Student: The target is a thioredoxin domain-containing protein from Flavobacterium: MKNLKLVVALFLVSFGAFAQTESKVYAVVTKADWCPTCKEHGTRVITEVLPLYKEPVVSILVYDVTDSETKKASSVALESLGIDKEITKRNVTGEIAFINAKTKKIISRISVAKSNEQIKKAFDQAIIKSKLN

The starting nanobody, numbered sequentially along its chain, is: QVQLQESGGGLVQPGGSLRLSCSASGSISSFDLMGWYRQALGKQRELVANITSRGSTNYIDSVKGRFTISRDNAKNMVYLQMNSLKPEDTAVYFCNAIRLGGISNNAFGLYWGQGTQVTVSS

Computed backbone of the complex, before any changes:
Amino acid sequence: MKNLKLVVALFLVSFGAFAQTESKVYAVVTKADWCPTCKEHGTRVITEVLPLYKEPVVSILVYDVTDSETKKASSVALESLGIDKEITKRNVTGEIAFINAKTKKIISRISVAKSNEQIKKAFDQAIIKSKLN
Amino acid sequence: QVQLQESGGGLVQPGGSLRLSCSASGSISSFDLMGWYRQALGKQRELVANITSRGSTNYIDSVKGRFTISRDNAKNMVYLQMNSLKPEDTAVYFCNAIRLGGISNNAFGLYWGQGTQVTVSS
């Protein structure tokens, strides 16, 4: 148990020469149980697209706005990462927002209603853009 | 964190059967989805089958009627029964677990096993 934080730190150090901090993207999926776009397309994106993108380059987060309780619970991670204000000022369901982890700014957005190929391209472009800043 | 370990891969002739098992180091009832993905040499990883916490299943078209996913919450196991195997089923098969987030969860999570090789060849 004492070494869990140390193991994580050693992992981060072993990637240090790769400029880890310049290549990280937060992909924040805003969803709600009442959202028609989420119902129609959400399972497909979650199972066919999101699993293709992994730590440490992409962190996937879910902002669930179904009700005040789910919204509060899911905002905890966004607040801890300093991206809650960028996400909450738009508040559109059925959308993936890509955020530069270093600058905390929105890179781009895409609807989950788009095709798998369009969403994959949006991920890939967000990763490329995060490296340029 | 949660560790996933696959077993049951191997070499089998076309038309044969294999059963893949995925053992989790913790309760699988906490995941919204569990499933199997595969990656053939030179190709992108693809979904094969998944199963929700309530037991609903989904399969890609190429395996429907041949593969069956199941879960045993008491044993923290997920299985993939693969029948009528074809050479195009040759791949590394990965167990996956997905936590969507919610009141009891802090963040979305994707968890992977190390993979098990399935080779279908005469």

Tutor: All structures and binding effects here are model predictions, not laboratory measurements.

Student: What does Leu110→Tyr do in the nanobody's CDR3?

Tutor: Predicted binding is much weaker. Leu110 rests against target Pro51, whereas the mutant finds no reliable binding position. Tyrosine's size or polar hydroxyl may be responsible. The starting design remains the template.

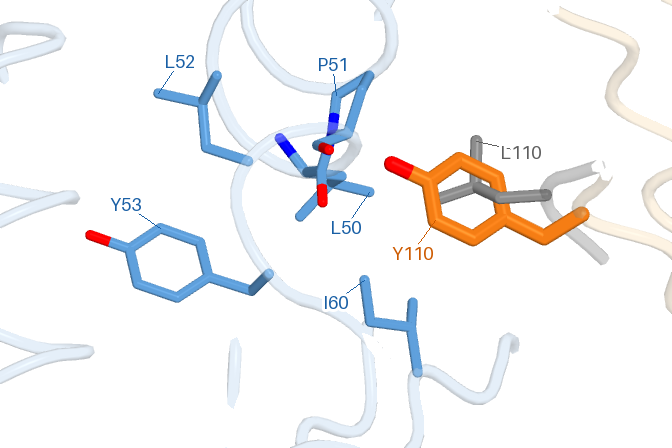
Leu110→Tyr overlaid on the earlier pose near Leu50, Pro51 and Ile60, with the old side chain gray, the new one orange and target residues blue. These views use one predicted model apiece and draw its polar contacts as dashes; the text counts only contacts that most of the models share.

Student: What about Asn58→Lys + Leu110→Phe?

Tutor: Predicted binding is stronger, and this becomes the template. In CDR2, Asn58 has no lasting contact, but lysine forms a salt bridge with target Glu48. Phe110 reaches beyond Pro51 to the target's hydrophobic Ile46 and Leu50, and the nanobody repositions. Either mutation could contribute.

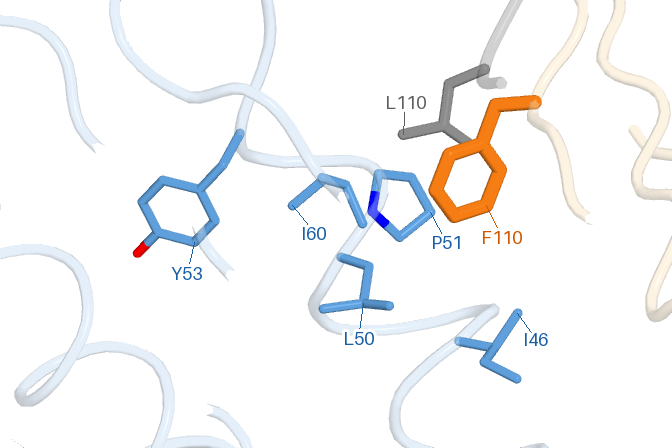
Leu110→Phe near target Ile46, Leu50 and Pro51.

Student: And Leu33→Phe + Ser104→Asp?

Tutor: The predicted effect is strongly positive, so both carry forward. In CDR1, Leu33 only grazes target Thr43 and Thr47, while the larger ring settles against them as the pose adjusts. CDR3 position 104 makes no consistent contact either way. That suggests Phe33 matters more, though neither mutation is tested alone.

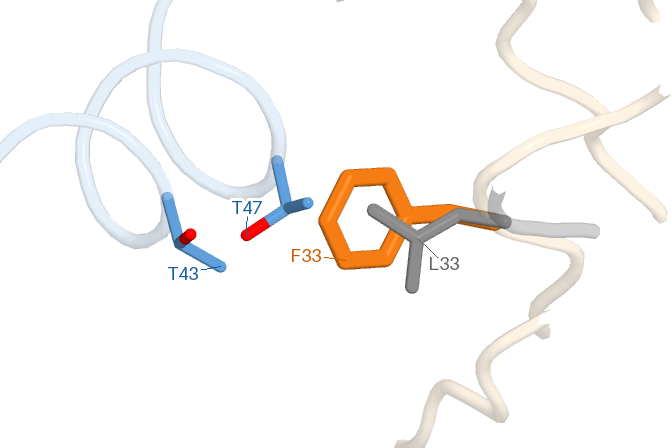
Leu33→Phe beside target Thr43 and Thr47.

Student: How does Phe33→Met + Phe108→Leu fare?

Tutor: It is less likely to bind, by the model, and is set aside. Met33 still meets both threonines, and Leu108 in CDR3 still meets target Ile60 and Val62. The pose moves, but these contacts don't identify a cause.

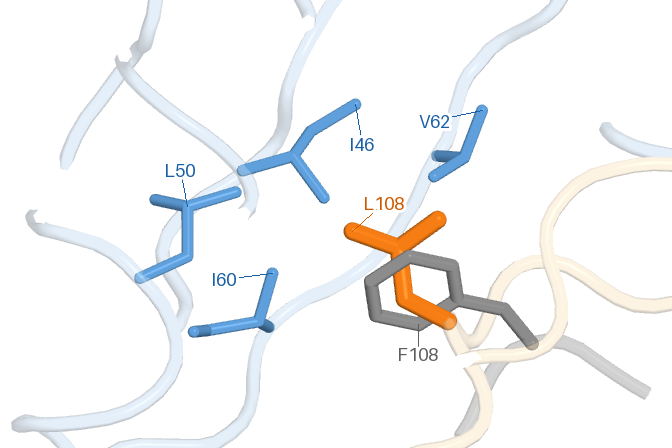
Phe108→Leu near target Ile60 and Val62.

Student: What happens with Ile98→Val?

Tutor: This is predicted to be very harmful, so isoleucine stays. Ile98 in CDR3 presses against target Ile46 and Thr47. Valine, one carbon shorter, only brushes Ile46, so the extra reach seems important.

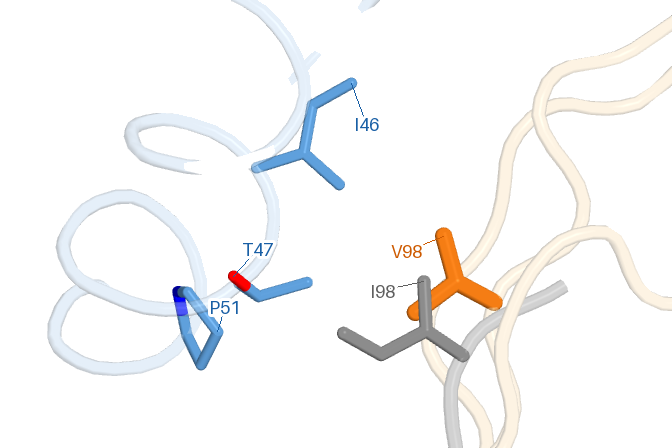
Ile98→Val beside target Ile46 and Thr47.

Student: And Phe108→Arg?

Tutor: Predicted binding is weaker, and the template stands. Arginine hydrogen-bonds to the backbone of target Val62 but gives up the ring's packing against Ile60 and Val62. A charged group probably suits this hydrophobic strand poorly.

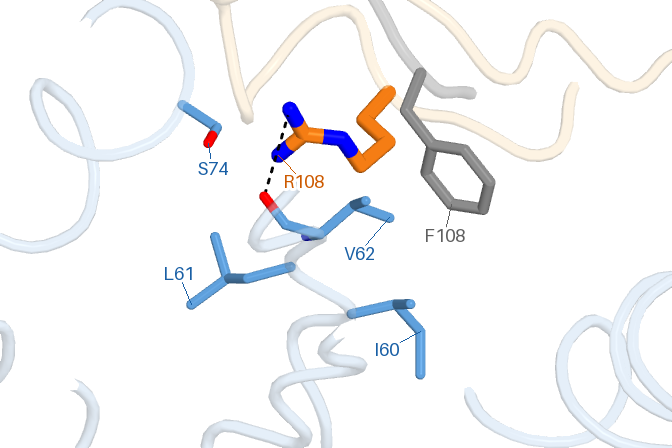
Phe108→Arg near target Ile60, Leu61 and Val62.

Student: What about Phe108→Leu alone?

Tutor: It is predicted to be harmless, with no clear gain, so Phe108 stays. Leucine loses target Ile60 but keeps Val62, suggesting that a smaller hydrophobic group suffices here. The earlier double mutant's decline therefore points to Met33, or to the combination.

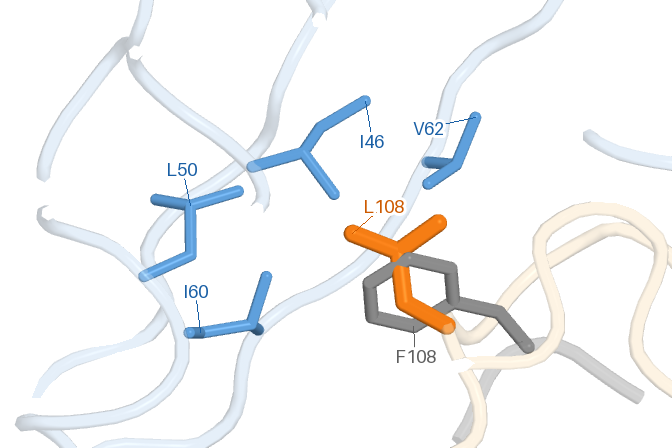
Phe108→Leu beside target Leu50, Ile60 and Val62.

Student: What does Lys58→Arg do?

Tutor: The mutant is more likely to bind, by the model, and becomes the template. Both residues pair with target Glu48, though arginine's broad charged tip may offer better geometry. Elsewhere, the nanobody's Asn106 gains contact with target Ser74 and hydrogen bonds to the backbones of Val62 and Ser74, so the benefit may be partly indirect.

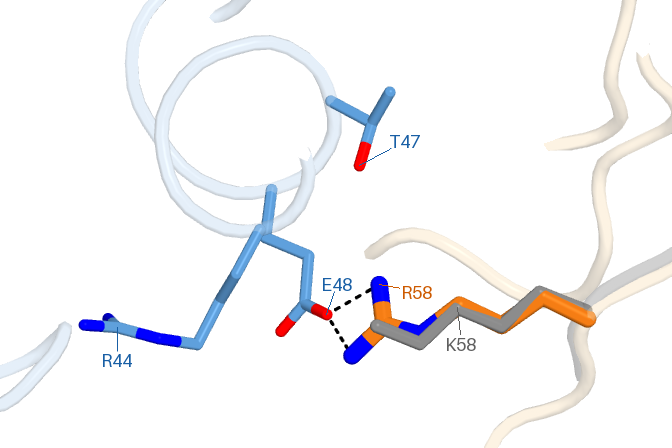
Lys58→Arg near target Thr47 and Glu48.

Student: How about Arg58→Thr + Phe110→Tyr?

Tutor: The predicted effect is strongly negative, and neither is kept. Short, neutral Thr58 loses the salt bridge to target Glu48, and Asn106 loses its new contacts. Tyr110 retains target Leu50 and Pro51 and even hydrogen-bonds to Ile46's backbone. Both Tyr110 mutants fare badly, hinting that the hydroxyl is unwelcome, but here the blame cannot be divided.

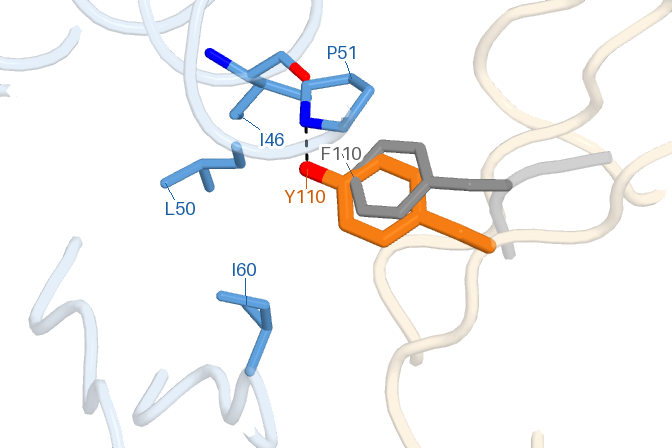
Phe110→Tyr near target Ile46, Leu50 and Pro51.

Student: And Asn106→Ile, in CDR3?

Tutor: This is predicted to be helpful and joins the template. Asparagine touches target Ser74 and Ala77. Isoleucine also packs against Leu61, Val62 and Leu78, keeping the backbone bond to Val62 while giving up the hydrogen bond to Ser74. The nanobody's Phe108 gains a backbone bond with target Ile60 too. Filling this hydrophobic patch between strand and helix apparently outweighs the losses, which include Arg58's salt bridge.

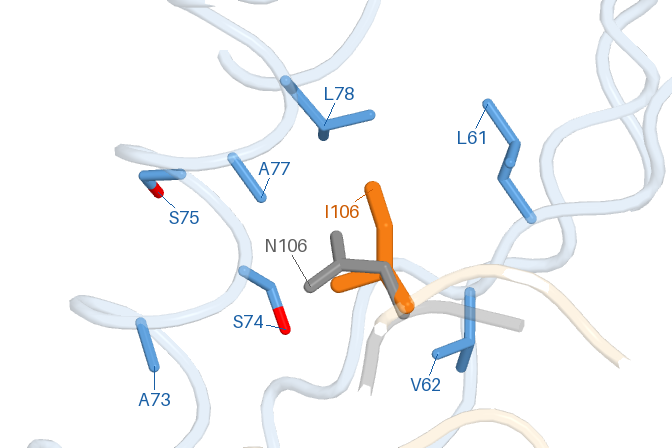
Asn106→Ile among target Leu61, Val62, Ser74, Ala77 and Leu78.

Student: What about Ile106→Leu?

Tutor: Predicted binding is weaker, so Ile106 remains. Leucine keeps the backbone bond to target Val62 but none of the side-chain packing, and Phe108's backbone bond disappears. The two residues are isomers, so shape probably matters: isoleucine branches closer to the backbone.

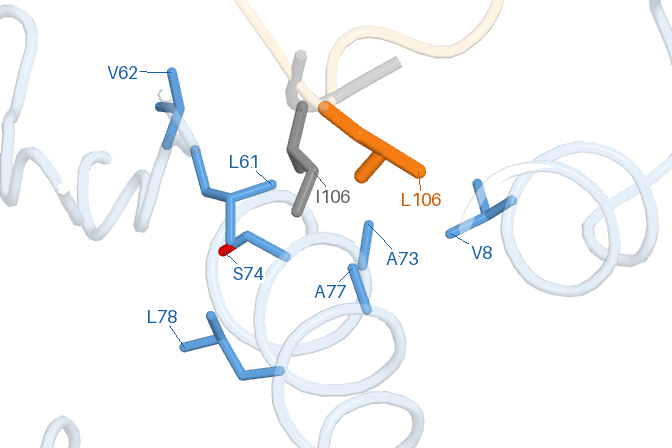
Ile106→Leu near target Leu61, Val62, Ala77 and Leu78.

Student: What comes of Gly102→Asn?

Tutor: The predicted effect is positive, giving a new template. Either residue at this CDR3 position only skims target Val62, so direct contact doesn't explain it. Arg58 regains target Glu48, and the nanobody's Ile103 gains target Ala73, perhaps because the loop settles differently.

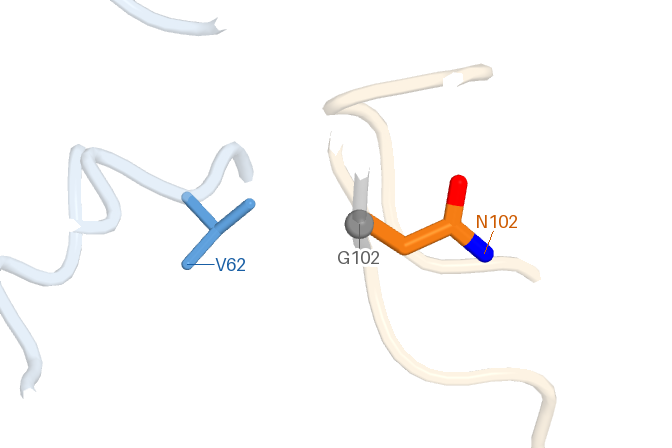
Gly102→Asn near target Val62.

Student: And Phe33→Gly + Ile98→Thr?

Tutor: That mutant is far less likely to bind, by the model, and is dropped. Phe33 covers target Thr43, Ile46 and Thr47, whereas glycine hardly reaches Thr47. Thr98 still meets Ile46 and Thr47 but is smaller and more polar than isoleucine. Both mutations plausibly weaken packing on this helix, though their effects are not separated.

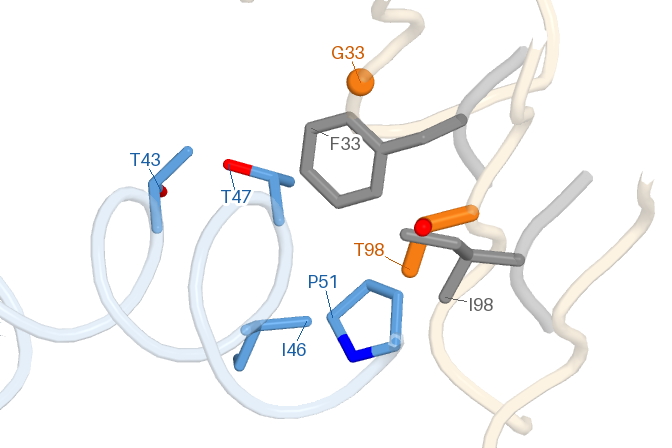
Phe33→Gly + Ile98→Thr beside target Thr43, Ile46 and Thr47.

Student: How does Asn50→His fare in CDR2?

Tutor: Predicted binding is essentially unchanged, and the template keeps Asn50. Histidine turns a glancing contact with target Thr47 into real packing, but Arg58's salt bridge goes. The two changes may cancel.

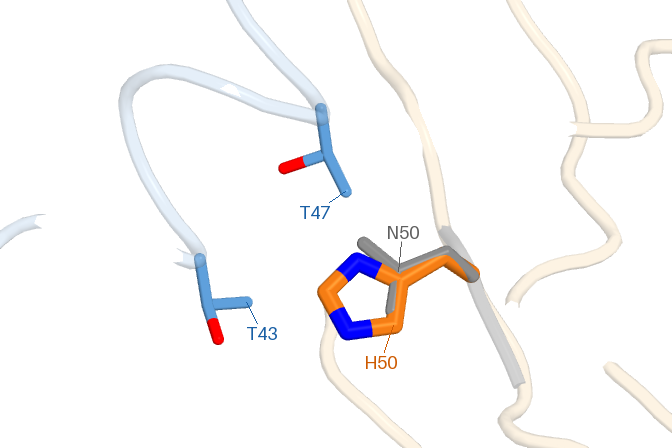
Asn50→His near target Thr43 and Thr47.

Student: What about Gly101→Ser?

Tutor: It is predicted to be very harmful, so glycine stays. Gly101 in CDR3 scarcely touches target Val62, and serine makes no stable contact. Yet the nanobody's Phe33, Ile103 and Ile106 lose target Ile46, Ala73 and Leu61, respectively. Glycine may permit a loop shape that a side chain disfavors.

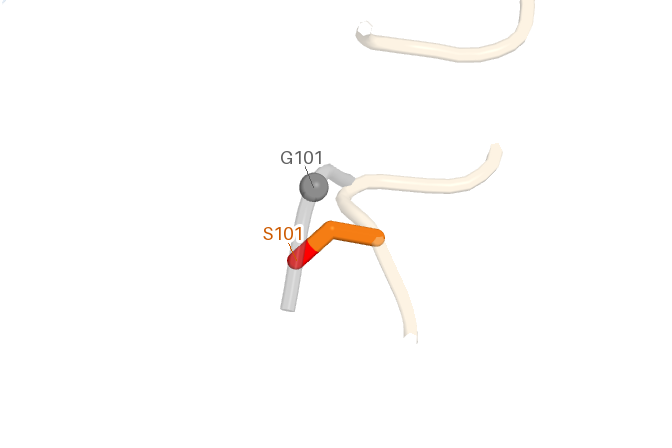
Gly101→Ser with the old binder overlaid on the new pose, and no target residue near enough to draw.

Student: And Phe110→Leu?

Tutor: The predicted effect is negative, so Phe110 is retained. The ring spans target Leu50, Pro51 and Ile60, while leucine reaches only Pro51. Nearby, the nanobody's Ile106 and Phe108 also lose packing on the target strand. This isolated reversal suggests that the ring contributed when it arrived alongside Lys58.

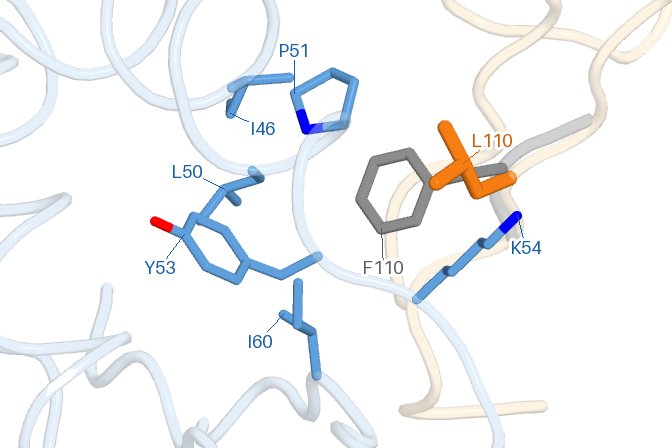
Phe110→Leu near target Leu50, Pro51 and Ile60.

Student: Which design comes out best overall?

Tutor: The one carrying Leu33→Phe + Asn58→Arg + Gly102→Asn + Ser104→Asp + Asn106→Ile + Leu110→Phe. Its predicted binding is much stronger than the starting nanobody's, and its interface is modelled with confidence.

Its sequence is: QVQLQESGGGLVQPGGSLRLSCSASGSISSFDFMGWYRQALGKQRELVANITSRGSTRYIDSVKGRFTISRDNAKNMVYLQMNSLKPEDTAVYFCNAIRLGNIDNIAFGFYWGQGTQVTVSS

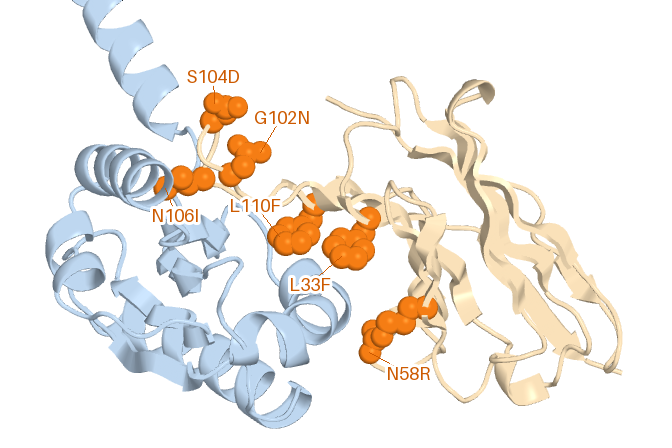
The final complex, with the target pale blue, the nanobody pale orange and side chains that differ from the start as orange spheres.

Student: So what does this target want from a binder?

Tutor: The predictions favor well-fitted hydrophobic side chains. The nanobody's Phe33 and Ile98 cover the target helix around Ile46 and Thr47, and Phe110 spans Leu50, Pro51 and Ile60. Ile106 fits between target Leu61, Val62, Ala77 and Leu78. Position 108 favors a hydrophobic residue, with leucine tolerated in place of phenylalanine, and the backbones at 106 and 108 pair with the target strand.

They also favor arginine at nanobody position 58, facing target Glu48, along with glycine at 101 and asparagine at 102, possibly for loop shape. They argue against shrinking 33 or 98, and against serine at 101, leucine at 106, arginine at 108, and tyrosine or leucine at 110.